Target, a type II toxin-antitoxin system PemK/MazF family toxin from Actinomycetes: MTRARPSLPARLLRRLARALSPARRRSARRPSPPRHGRRYPGDYTGKVDVRYAPRIDGAPDPGEIVWTWVPFEEDHSQGKDRPVLLIGHDGRWLLGLQLSSQDHGQDAVRDARWGRRWVGIGAGSWDRQRRASYVRLDRIVRVDPGGVRREGASLDRARFEAVSRSLSEHHRW

Starting antibody Fv, with heavy (HC) and light (LC) chains each numbered sequentially: VH: QVQLVQSGAEVKKPGASVKVSCKAFGYTFTKYNIHWVRQAPGQGLEWVGWIYPDTGNTNYAQKFQGRVTMTRDTSISTAYMELSRLRSDDTAVYYCARRNLRKGALDIWGQGTMVTVSS VL: DIQMTQSPSSVSASVGDRVTIACRASESVKRMLNWYQQRPGKAPQLLIYAADTLQSGVPSRFSGSGSGTDFTLTINSLQPEDFATYYCQQTDSQPSTFGGGTKLEIK

The two are predicted to dock like this:
Amino acid sequence: MTRARPSLPARLLRRLARALSPARRRSARRPSPPRHGRRYPGDYTGKVDVRYAPRIDGAPDPGEIVWTWVPFEEDHSQGKDRPVLLIGHDGRWLLGLQLSSQDHGQDAVRDARWGRRWVGIGAGSWDRQRRASYVRLDRIVRVDPGGVRREGASLDRARFEAVSRSLSEHHRW
Amino acid sequence: QVQLVQSGAEVKKPGASVKVSCKAFGYTFTKYNIHWVRQAPGQGLEWVGWIYPDTGNTNYAQKFQGRVTMTRDTSISTAYMELSRLRSDDTAVYYCARRNLRKGALDIWGQGTMVTVSS
Amino acid sequence: DIQMTQSPSSVSASVGDRVTIACRASESVKRMLNWYQQRPGKAPQLLIYAADTLQSGVPSRFSGSGSGTDFTLTINSLQPEDFATYYCQQTDSQPSTFGGGTKLEIK
């Protein structure tokens, strides 16, 4: 006795109807947050054991610039994909400093008045347009290594150490 | 030799659950995402989700949210995918694959596990 | 979700032929596009990543090109072992998505 199954056209039509159902696409300027996983526990506020340990092994390591979701400071349920310089660990979280290609020369003076601190790191292969980049020192973000979306480049040791010194000075470590 | 070795084929009835294992050899298991990808007979590849073995954090395709659970046991370098409330259209070969972040690609694949769901 | 459309769905060709397979994304995926080869009864294998970079051990008769929404896999001088199904995959946006596949058959 054969079991009745939906005919192939009906199953196909149901699959097509689901595939063709309107889904509201997100704006390119505001990608979706991760769908699952641990909730973001907040930005890191302690001293960082800064490490330079980049590797060519296909995993994210301190010293590398990676693309990943970065929550907004004011609302961790929202955020944006950004390049991030990895600098260390807090348990199984990576710790990082977000990058921006925006020229922070004039903004650096304004930002310093409000407790924000950017330092230039120049251009490199992490930006296809080869724009000068800046790292943000005052906000230390937590990065889920599994959520890192894309390979990055390593920052060279000399520039990484300059960032590390500026970071330590900013936080008075 | 870097490889992923999966558990054997399974036959299940609708409504049951299945748990597929994926054992890693030849690399540091905890440093790479394991992705699960399935392929129904005669069909293309469908992404199910990933697990990051060091933390156990997961990300599932919306279609599987609430029915799939990915876990791991780092002491034996093994990832698991469990799919519950099985239906006939879950019949597929289930692959695990390692994501190499620098390549942005699945560079090592398991041999696949056939899961058949039939009355 | 980003839809990936492959064309053609199948192609018949002879040993020695040049074959081109297309993959189109519903929105820009930049260069975050991979190609996989799946021989009958086998798991997929990585062929090309980052649009145009060959995986280690892949013969130079394979090449990839494109950026944004339009990508191409080219096989020059087909060999008997190249008769397989080919899948593109975008990794720019989660969820990562695959094309529907292109089956390359011997004529």
């Amino acid at each position: 006795m054969t079991r009745a199954r939906p005919s192939l056209p009906a199953r196909l039509l149901r699959r097509l109807a689901r595939a063709l159902s309107p889904a509201r696409r997100r704006s390119a300027r505001r990608p979706s947050p991760p769908r699952h996983g641990r909730r973001y526990p907040g930005d890191y506020t302690g001293k960082v054991d800064v490490r330079y340990a980049p590797r060519i092994d296909g995993a994210p390591d301190p010293g590398e610039i990676v693309w990943t979701w970065v929550p907004f400071e004011e609302d961790h349920s929202q955020g944006k994909d950004r390049p991030v310089l990895l600098i260390g660990h807090d348990g199984r979280w990576l710790l990082g400093l977000q990058l921006s290609s925006q020229d922070h020369g004039q903004d650096a003076v304004r930002d310093a008045r409000w407790g924000r601190r950017w330092v230039g790191i120049g251009a490199g292969s992490w930006d296809r347009q080869r724009r000068a980049s800046y790292v943000r020192l005052d906000r230390i973000v937590r990065v889920d290594p599994g959520g890192v979306r894309r390979e990055g480049a390593s920052l060279d040791r000399a520039r990484f150490e300059a960032v590390s010194r500026s970071l330590s000075e900013h936080h008075r470590w | 030799q870097v490889q992923l070795v999966q558990s054997g084929a399974e036959v299940k009835k609708p409504g049951a659950s299945v748990k597929v294992s994926c054992k890693a050899f030849g690399y540091t298991f905890t440093k790479y995402n394991i992705h699960w990808v399935r392929q129904a007979p005669g069909q293309g590849l469908e992404w199910v989700g990933w697990i990051y073995p060091d933390t156990g954090n997961t990300n599932y395709a919306q279609k599987f949210q609430g029915r799939v659970t990915m876990t791991r046991d780092t002491s034996i370098s093994t990832a698991y995918m469990e799919l519950s409330r099985l239906r006939s259209d879950d019949t597929a070969v289930y692959y695990c694959a390692r994501r190499n972040l620098r390549k942005g690609a699945l560079d090592i694949w398991g041999q696949g596990t056939m899961v058949t769901v039939s009355s | 979700d980003i839809q990936m459309t492959q064309s053609p769905s199948s192609v018949s060709a002879s040993v020695g032929d040049r074959v081109t397979i297309a993959c189109r994304a519903s929105e820009s995926v930049k260069r975050m596009l991979n190609w996989y080869q799946q021989r009958p009864g086998k798991a997929p294998q990585l062929l090309i990543y980052a649009a145009d970079t060959l995986q280690s051990g892949v013969p130079s008769r394979f090449s990839g090109s494109g950026s944004g929404t339009d990508f191409t896999l080219t096989i020059n001088s087909l060999q008997p072992e190249d008769f397989a199904t080919y899948y593109c995959q975008q990794t720019d946006s989660q969820p990562s998505t695959f094309g529907g596949g292109t089956k390359l058959e011997i004529k």

Every structure and binding outcome here comes from computation, not measurement.

## Variant 1: HC 102 and LC 31

HC R102 in CDR-H3 lies against target I56 and E151, while LC R31 in CDR-L1 meets the like-charged target R128. What do HC R102->L and LC R31->W do together?

Result: Predicted binding is weaker, so the start remains the parent sequence. No reliable complex emerges, and the two effects cannot be separated.

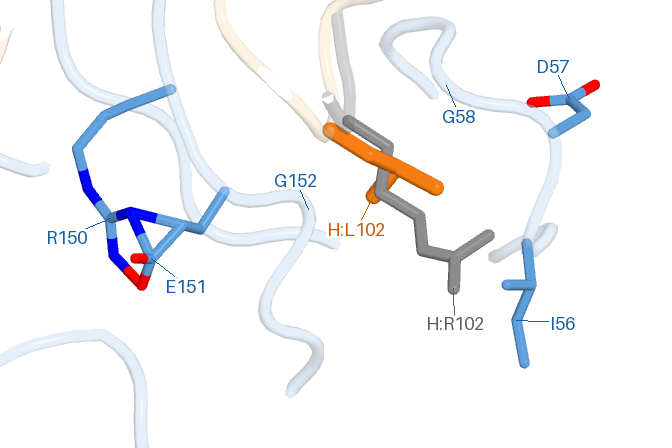
HC R102->L near target I56 and E151, with the old side chain gray, the new one orange and target residues blue. Each close-up shows one of several predicted models, with close polar atoms joined by dashes; some don't hold up in repeat predictions, and the text doesn't count them.

## Variant 2: HC 52

In CDR-H2, HC Y52 covers target P145 and G146. How does HC Y52->A fare?

Result: The calculation disfavors it and leaves the pose uncertain. Alanine probably cannot replace the broad surface that a ring offers proline and glycine.

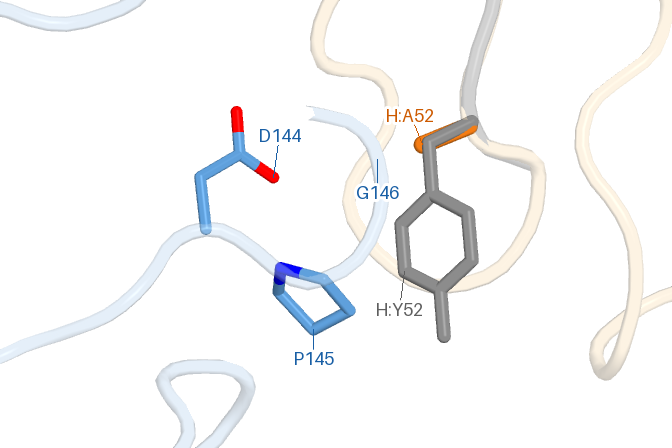
HC Y52->A, overlaid on the parent pose, beside target P145 and G146.

## Variant 3: HC 102

What follows from HC R102->M, which replaces the arginine touching target I56 and E151?

Result: Predicted affinity is lower, with no dependable pose. Methionine is long but neutral, suggesting that positive charge matters near target E151.

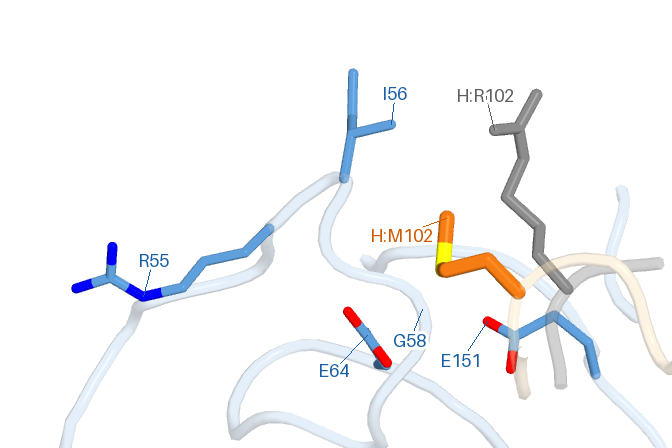
HC R102->M with target I56, E64 and E151.

## Variant 4: HC 52

HC Y52->K exchanges the ring over target P145 and G146 for a flexible, charged chain. What is the effect?

Result: It is expected to hurt, and the binding geometry is unresolved. Like alanine, lysine lacks the flat face this patch seems to prefer.

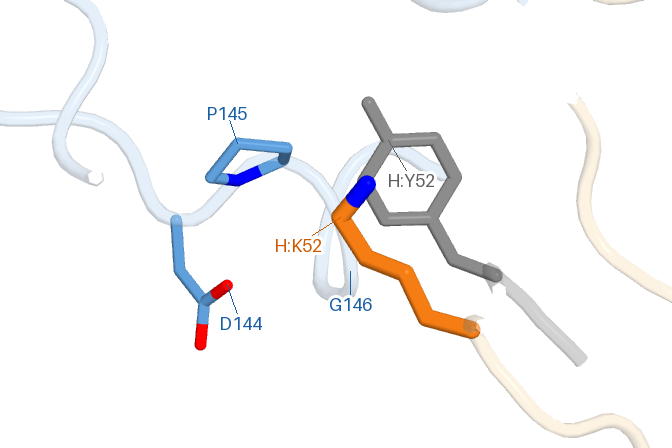
HC Y52->K beside target D144, P145 and G146.

## Variant 5: HC 31

HC K31 in CDR-H1 forms a salt bridge with target D57, touches target A59 and sits near the positive target R55. How does HC K31->G compare?

Result: This is a predicted loss, without a trustworthy pose. Giving up the salt bridge may outweigh any relief from repulsion.

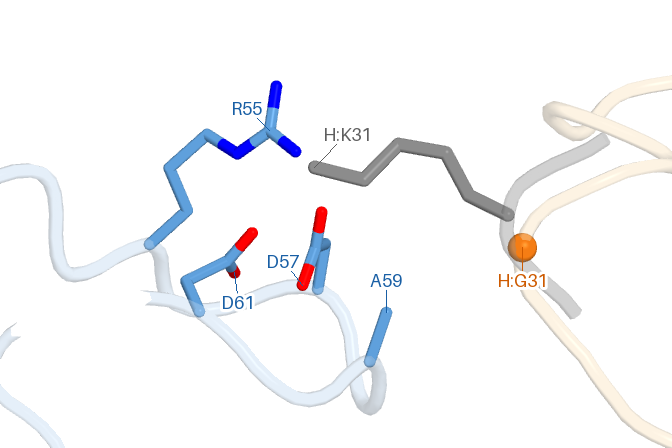
HC K31->G near target R55, D57 and A59.

## Variant 6: HC 101

HC L101 in CDR-H3 nestles among target A59, P60 and V148 through E151, with a backbone hydrogen bond to target G58. What does HC L101->M do?

Result: Predicted binding weakens, and the antibody cannot be placed with confidence. A branched side chain may fill this site better than flexible methionine.

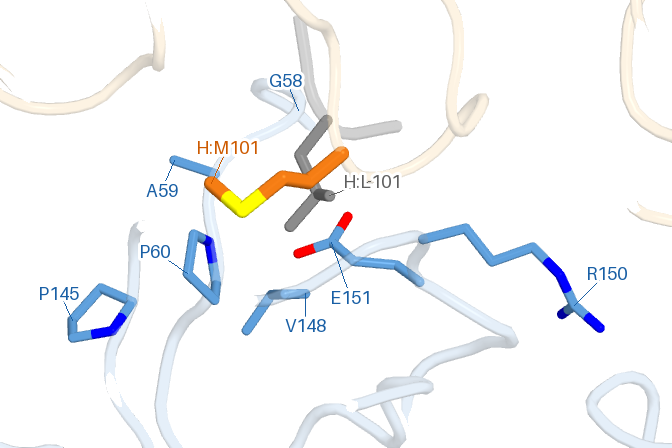
HC L101->M among target A59, P60, V148 and E151.

## Variant 7: HC 59 and LC 92

HC N59 in CDR-H2 touches target H36, and the backbone of LC D92 in CDR-L3 hydrogen-bonds to target R149. What happens with HC N59->T plus LC D92->W?

Result: The pair is disfavored by the calculation. With no reliable pose, contacts cannot show which edit is responsible.

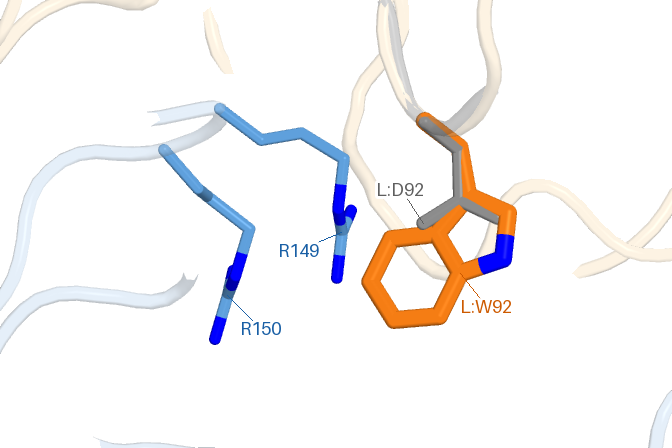
LC D92->W, overlaid on the parent pose, near target R149 and R150.

## Variant 8: LC 94

LC Q94 in CDR-L3 only grazes target G147. How does LC Q94->E change the prediction?

Result: Predicted affinity is higher, and the edit enters the parent sequence. The glutamate just reaches target R149, so charge attraction is plausible, though this slight contact explains little. Elsewhere, HC Y60 and Q65 engage target H36, while HC N57 loses its hydrogen bond to target R38 and its packing against target D144.

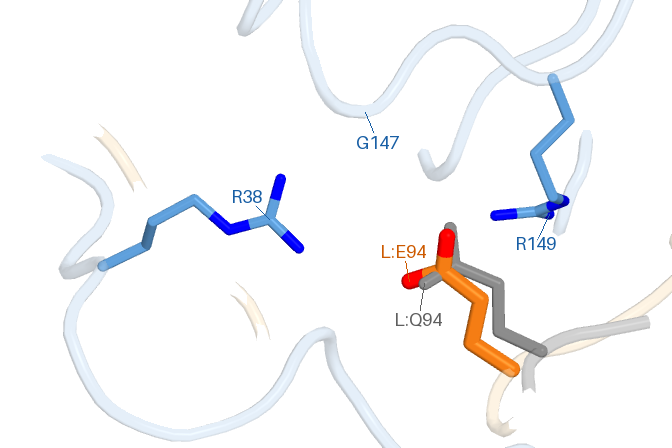
LC Q94->E with target R38, G147 and R149.

## Variant 9: HC 101 and LC 31

HC L101 sits between the target segments around P60 and V148, and LC R31 faces target R128. What comes of HC L101->I with LC R31->Y?

Result: A predicted gain carries both edits forward. Isoleucine keeps leucine's contacts, adding packing against target G58 and a backbone hydrogen bond with target E151. Tyrosine rests on target R128 without repelling it, and that arginine now bonds to the LC A50 backbone. Better fit, charge relief or both could be responsible.

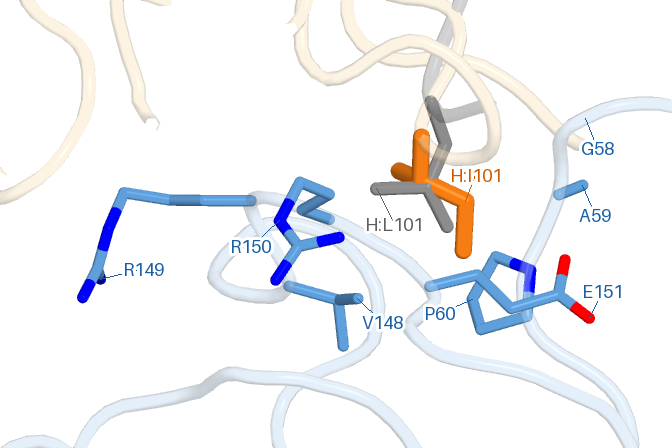
HC L101->I among target G58, P60, V148 and E151.

## Variant 10: HC 102

HC R102 now forms a salt bridge with target E151 while touching target I56. What does HC R102->L do alone?

Result: Predicted binding is far weaker, with no settled pose. As with methionine, hydrophobic bulk apparently cannot substitute for the charge pairing.

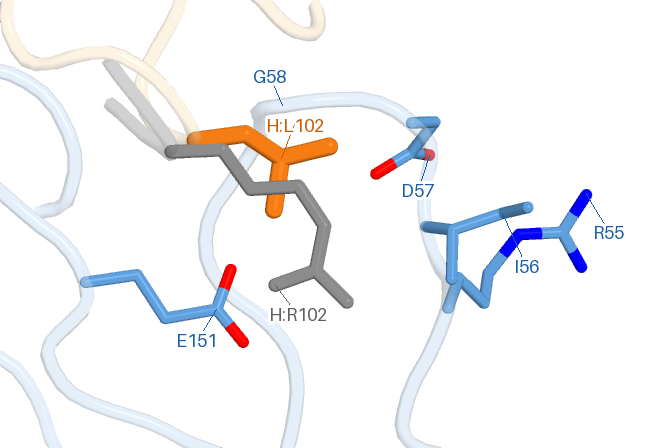
HC R102->L, overlaid on the parent pose, near target I56 and E151.

## Variant 11: HC 99

HC R99 in CDR-H3 hydrogen-bonds to the backbone of target G146 and V148. How does HC R99->Y fare?

Result: The calculation favors it, and it joins the parent sequence. Tyrosine lies against target R149 and hydrogen-bonds to its backbone, while HC Y32 shifts its hydrogen bond from target D57 to G58. A neutral donor with a packing surface probably suits this arginine-rich strand better than another positive charge.

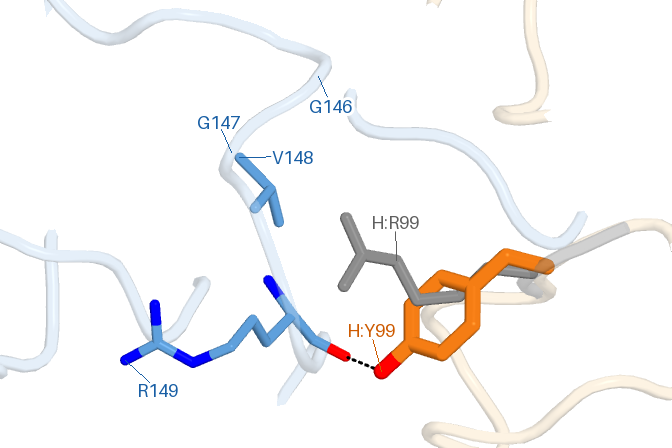
HC R99->Y beside target G146 through R149.

## Variant 12: LC 92

LC D92 retains its backbone bond to target R149 but now sits near the acidic target D81. What is the effect of LC D92->F?

Result: It is expected to help and is kept. The backbone bond survives, and LC F92 adds packing and a backbone hydrogen bond to target W67, although HC D54 loses a salt bridge to target R92. Removing repulsion and covering the tryptophan are likely reasons. The earlier LC D92->W differed in bulk, parent sequence and accompanying edit.

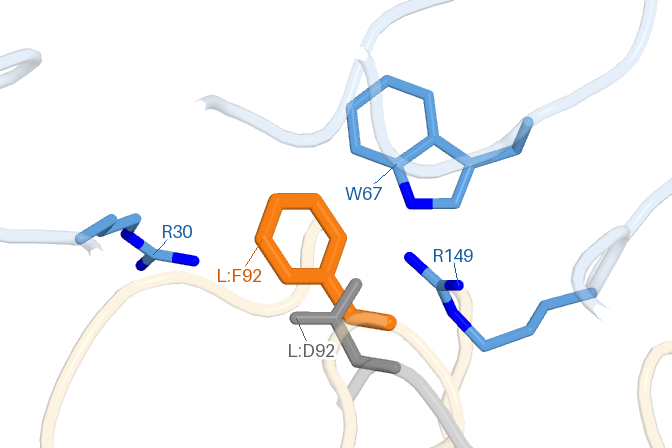
LC D92->F with target W67 and R149.

## Variant 13: HC 31

HC K31 leans on target D57 and pairs with its charge. What follows from HC K31->L?

Result: The predicted loss is large, and no convincing pose forms. Both glycine and leucine remove the salt bridge, which points to charge more than size.

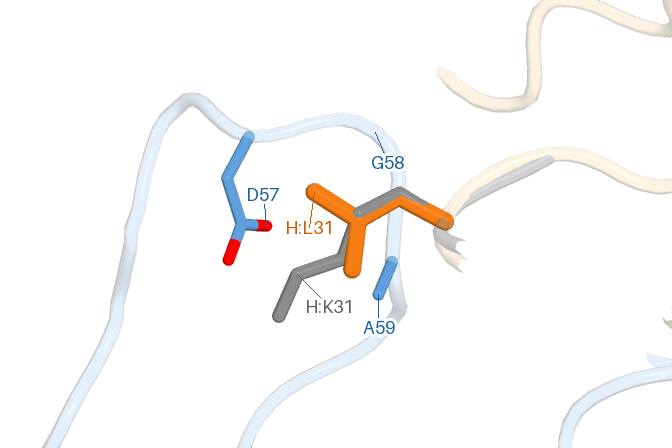
HC K31->L, overlaid on the parent pose, beside target D57, G58 and A59.

## Variant 14: HC 59 and LC 92

HC N59 now only brushes target P34 and R35, while LC F92 rests on target W67. How do HC N59->Y and LC F92->K perform together?

Result: Predicted affinity is about the same, and neither edit is kept. Tyrosine contacts target H36, and lysine preserves phenylalanine's packing and backbone bonds. A ring may therefore be unnecessary at LC 92, unless the edits offset each other.

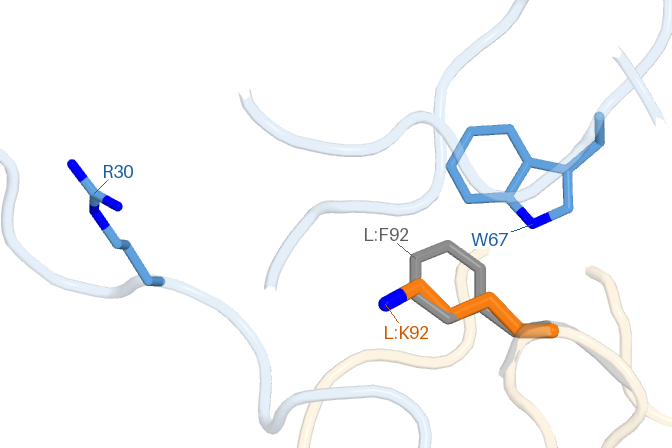
LC F92->K near target R30 and W67.

## Variant 15: HC 55

HC T55 in CDR-H2 touches target R92. What does HC T55->I do?

Result: The calculation shows no clear preference, so the parent sequence stands. Isoleucine keeps that contact and reaches target P145, but the added hydrophobic surface seems to contribute little.

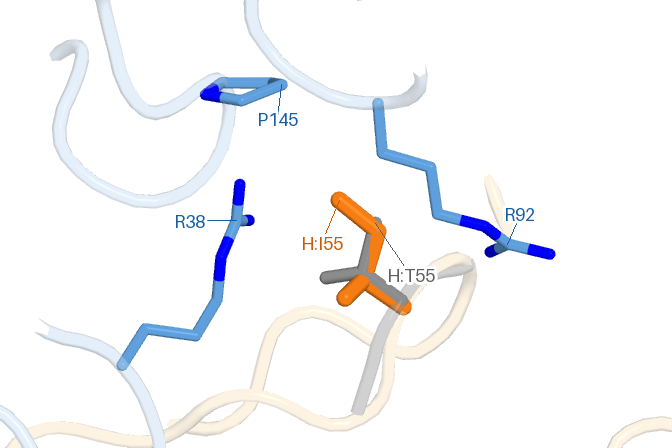
HC T55->I with target R38, R92 and P145.

## Variant 16: HC 58

HC T58 in CDR-H2 makes only glancing contact with target R35 and H36. How does HC T58->L compare?

Result: Predicted binding is essentially unchanged, and threonine stays. Leucine gains packing and a backbone hydrogen bond with target H36, perhaps worth little because this target loop may be mobile.

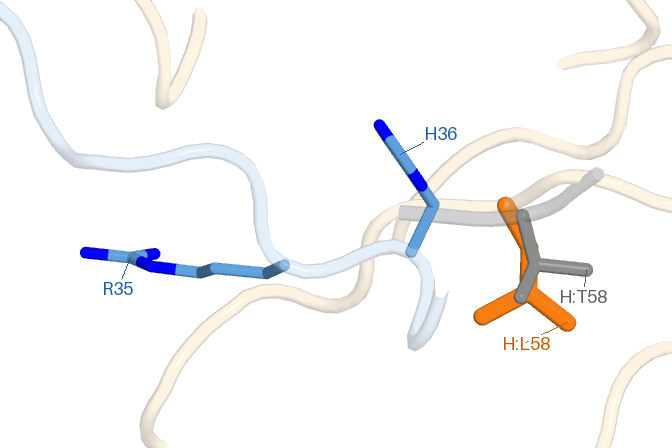
HC T58->L beside target R35 and H36.

## What this target wants

The best design carries HC R99->Y and L101->I with LC R31->Y, D92->F and Q94->E. Its modelled interface is confident, and its predicted binding is far stronger than that of the start.

Final sequence: VH: QVQLVQSGAEVKKPGASVKVSCKAFGYTFTKYNIHWVRQAPGQGLEWVGWIYPDTGNTNYAQKFQGRVTMTRDTSISTAYMELSRLRSDDTAVYYCARYNIRKGALDIWGQGTMVTVSS VL: DIQMTQSPSSVSASVGDRVTIACRASESVKYMLNWYQQRPGKAPQLLIYAADTLQSGVPSRFSGSGSGTDFTLTINSLQPEDFATYYCQQTFSEPSTFGGGTKLEIK

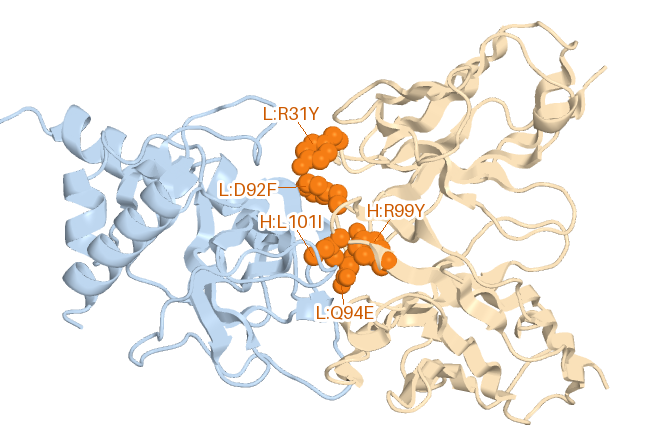
The final complex, with the target pale blue, the binder pale orange and side chains that differ from the start as orange spheres.

The predictions favor positive residues facing the target's acids: HC K31 at target D57, and HC R102 at target E64 and E151. They also favor a ring at HC 52 over target P145 and G146, and a branched hydrophobic residue at HC 101 between target P60 and V148.

Near target R149, they prefer tyrosine at HC 99 and glutamate at LC 94. LC 92 appears to suit a non-acidic side chain, such as phenylalanine, that can lie against target W67. Tyrosine at LC 31, facing target R128, is supported only in combination with HC I101.

The calculations argue against neutralizing HC 31 or 102, removing the HC 52 ring, or placing methionine at HC 101. Extra hydrophobic contact at HC 55 or 58 brings no clear predicted gain.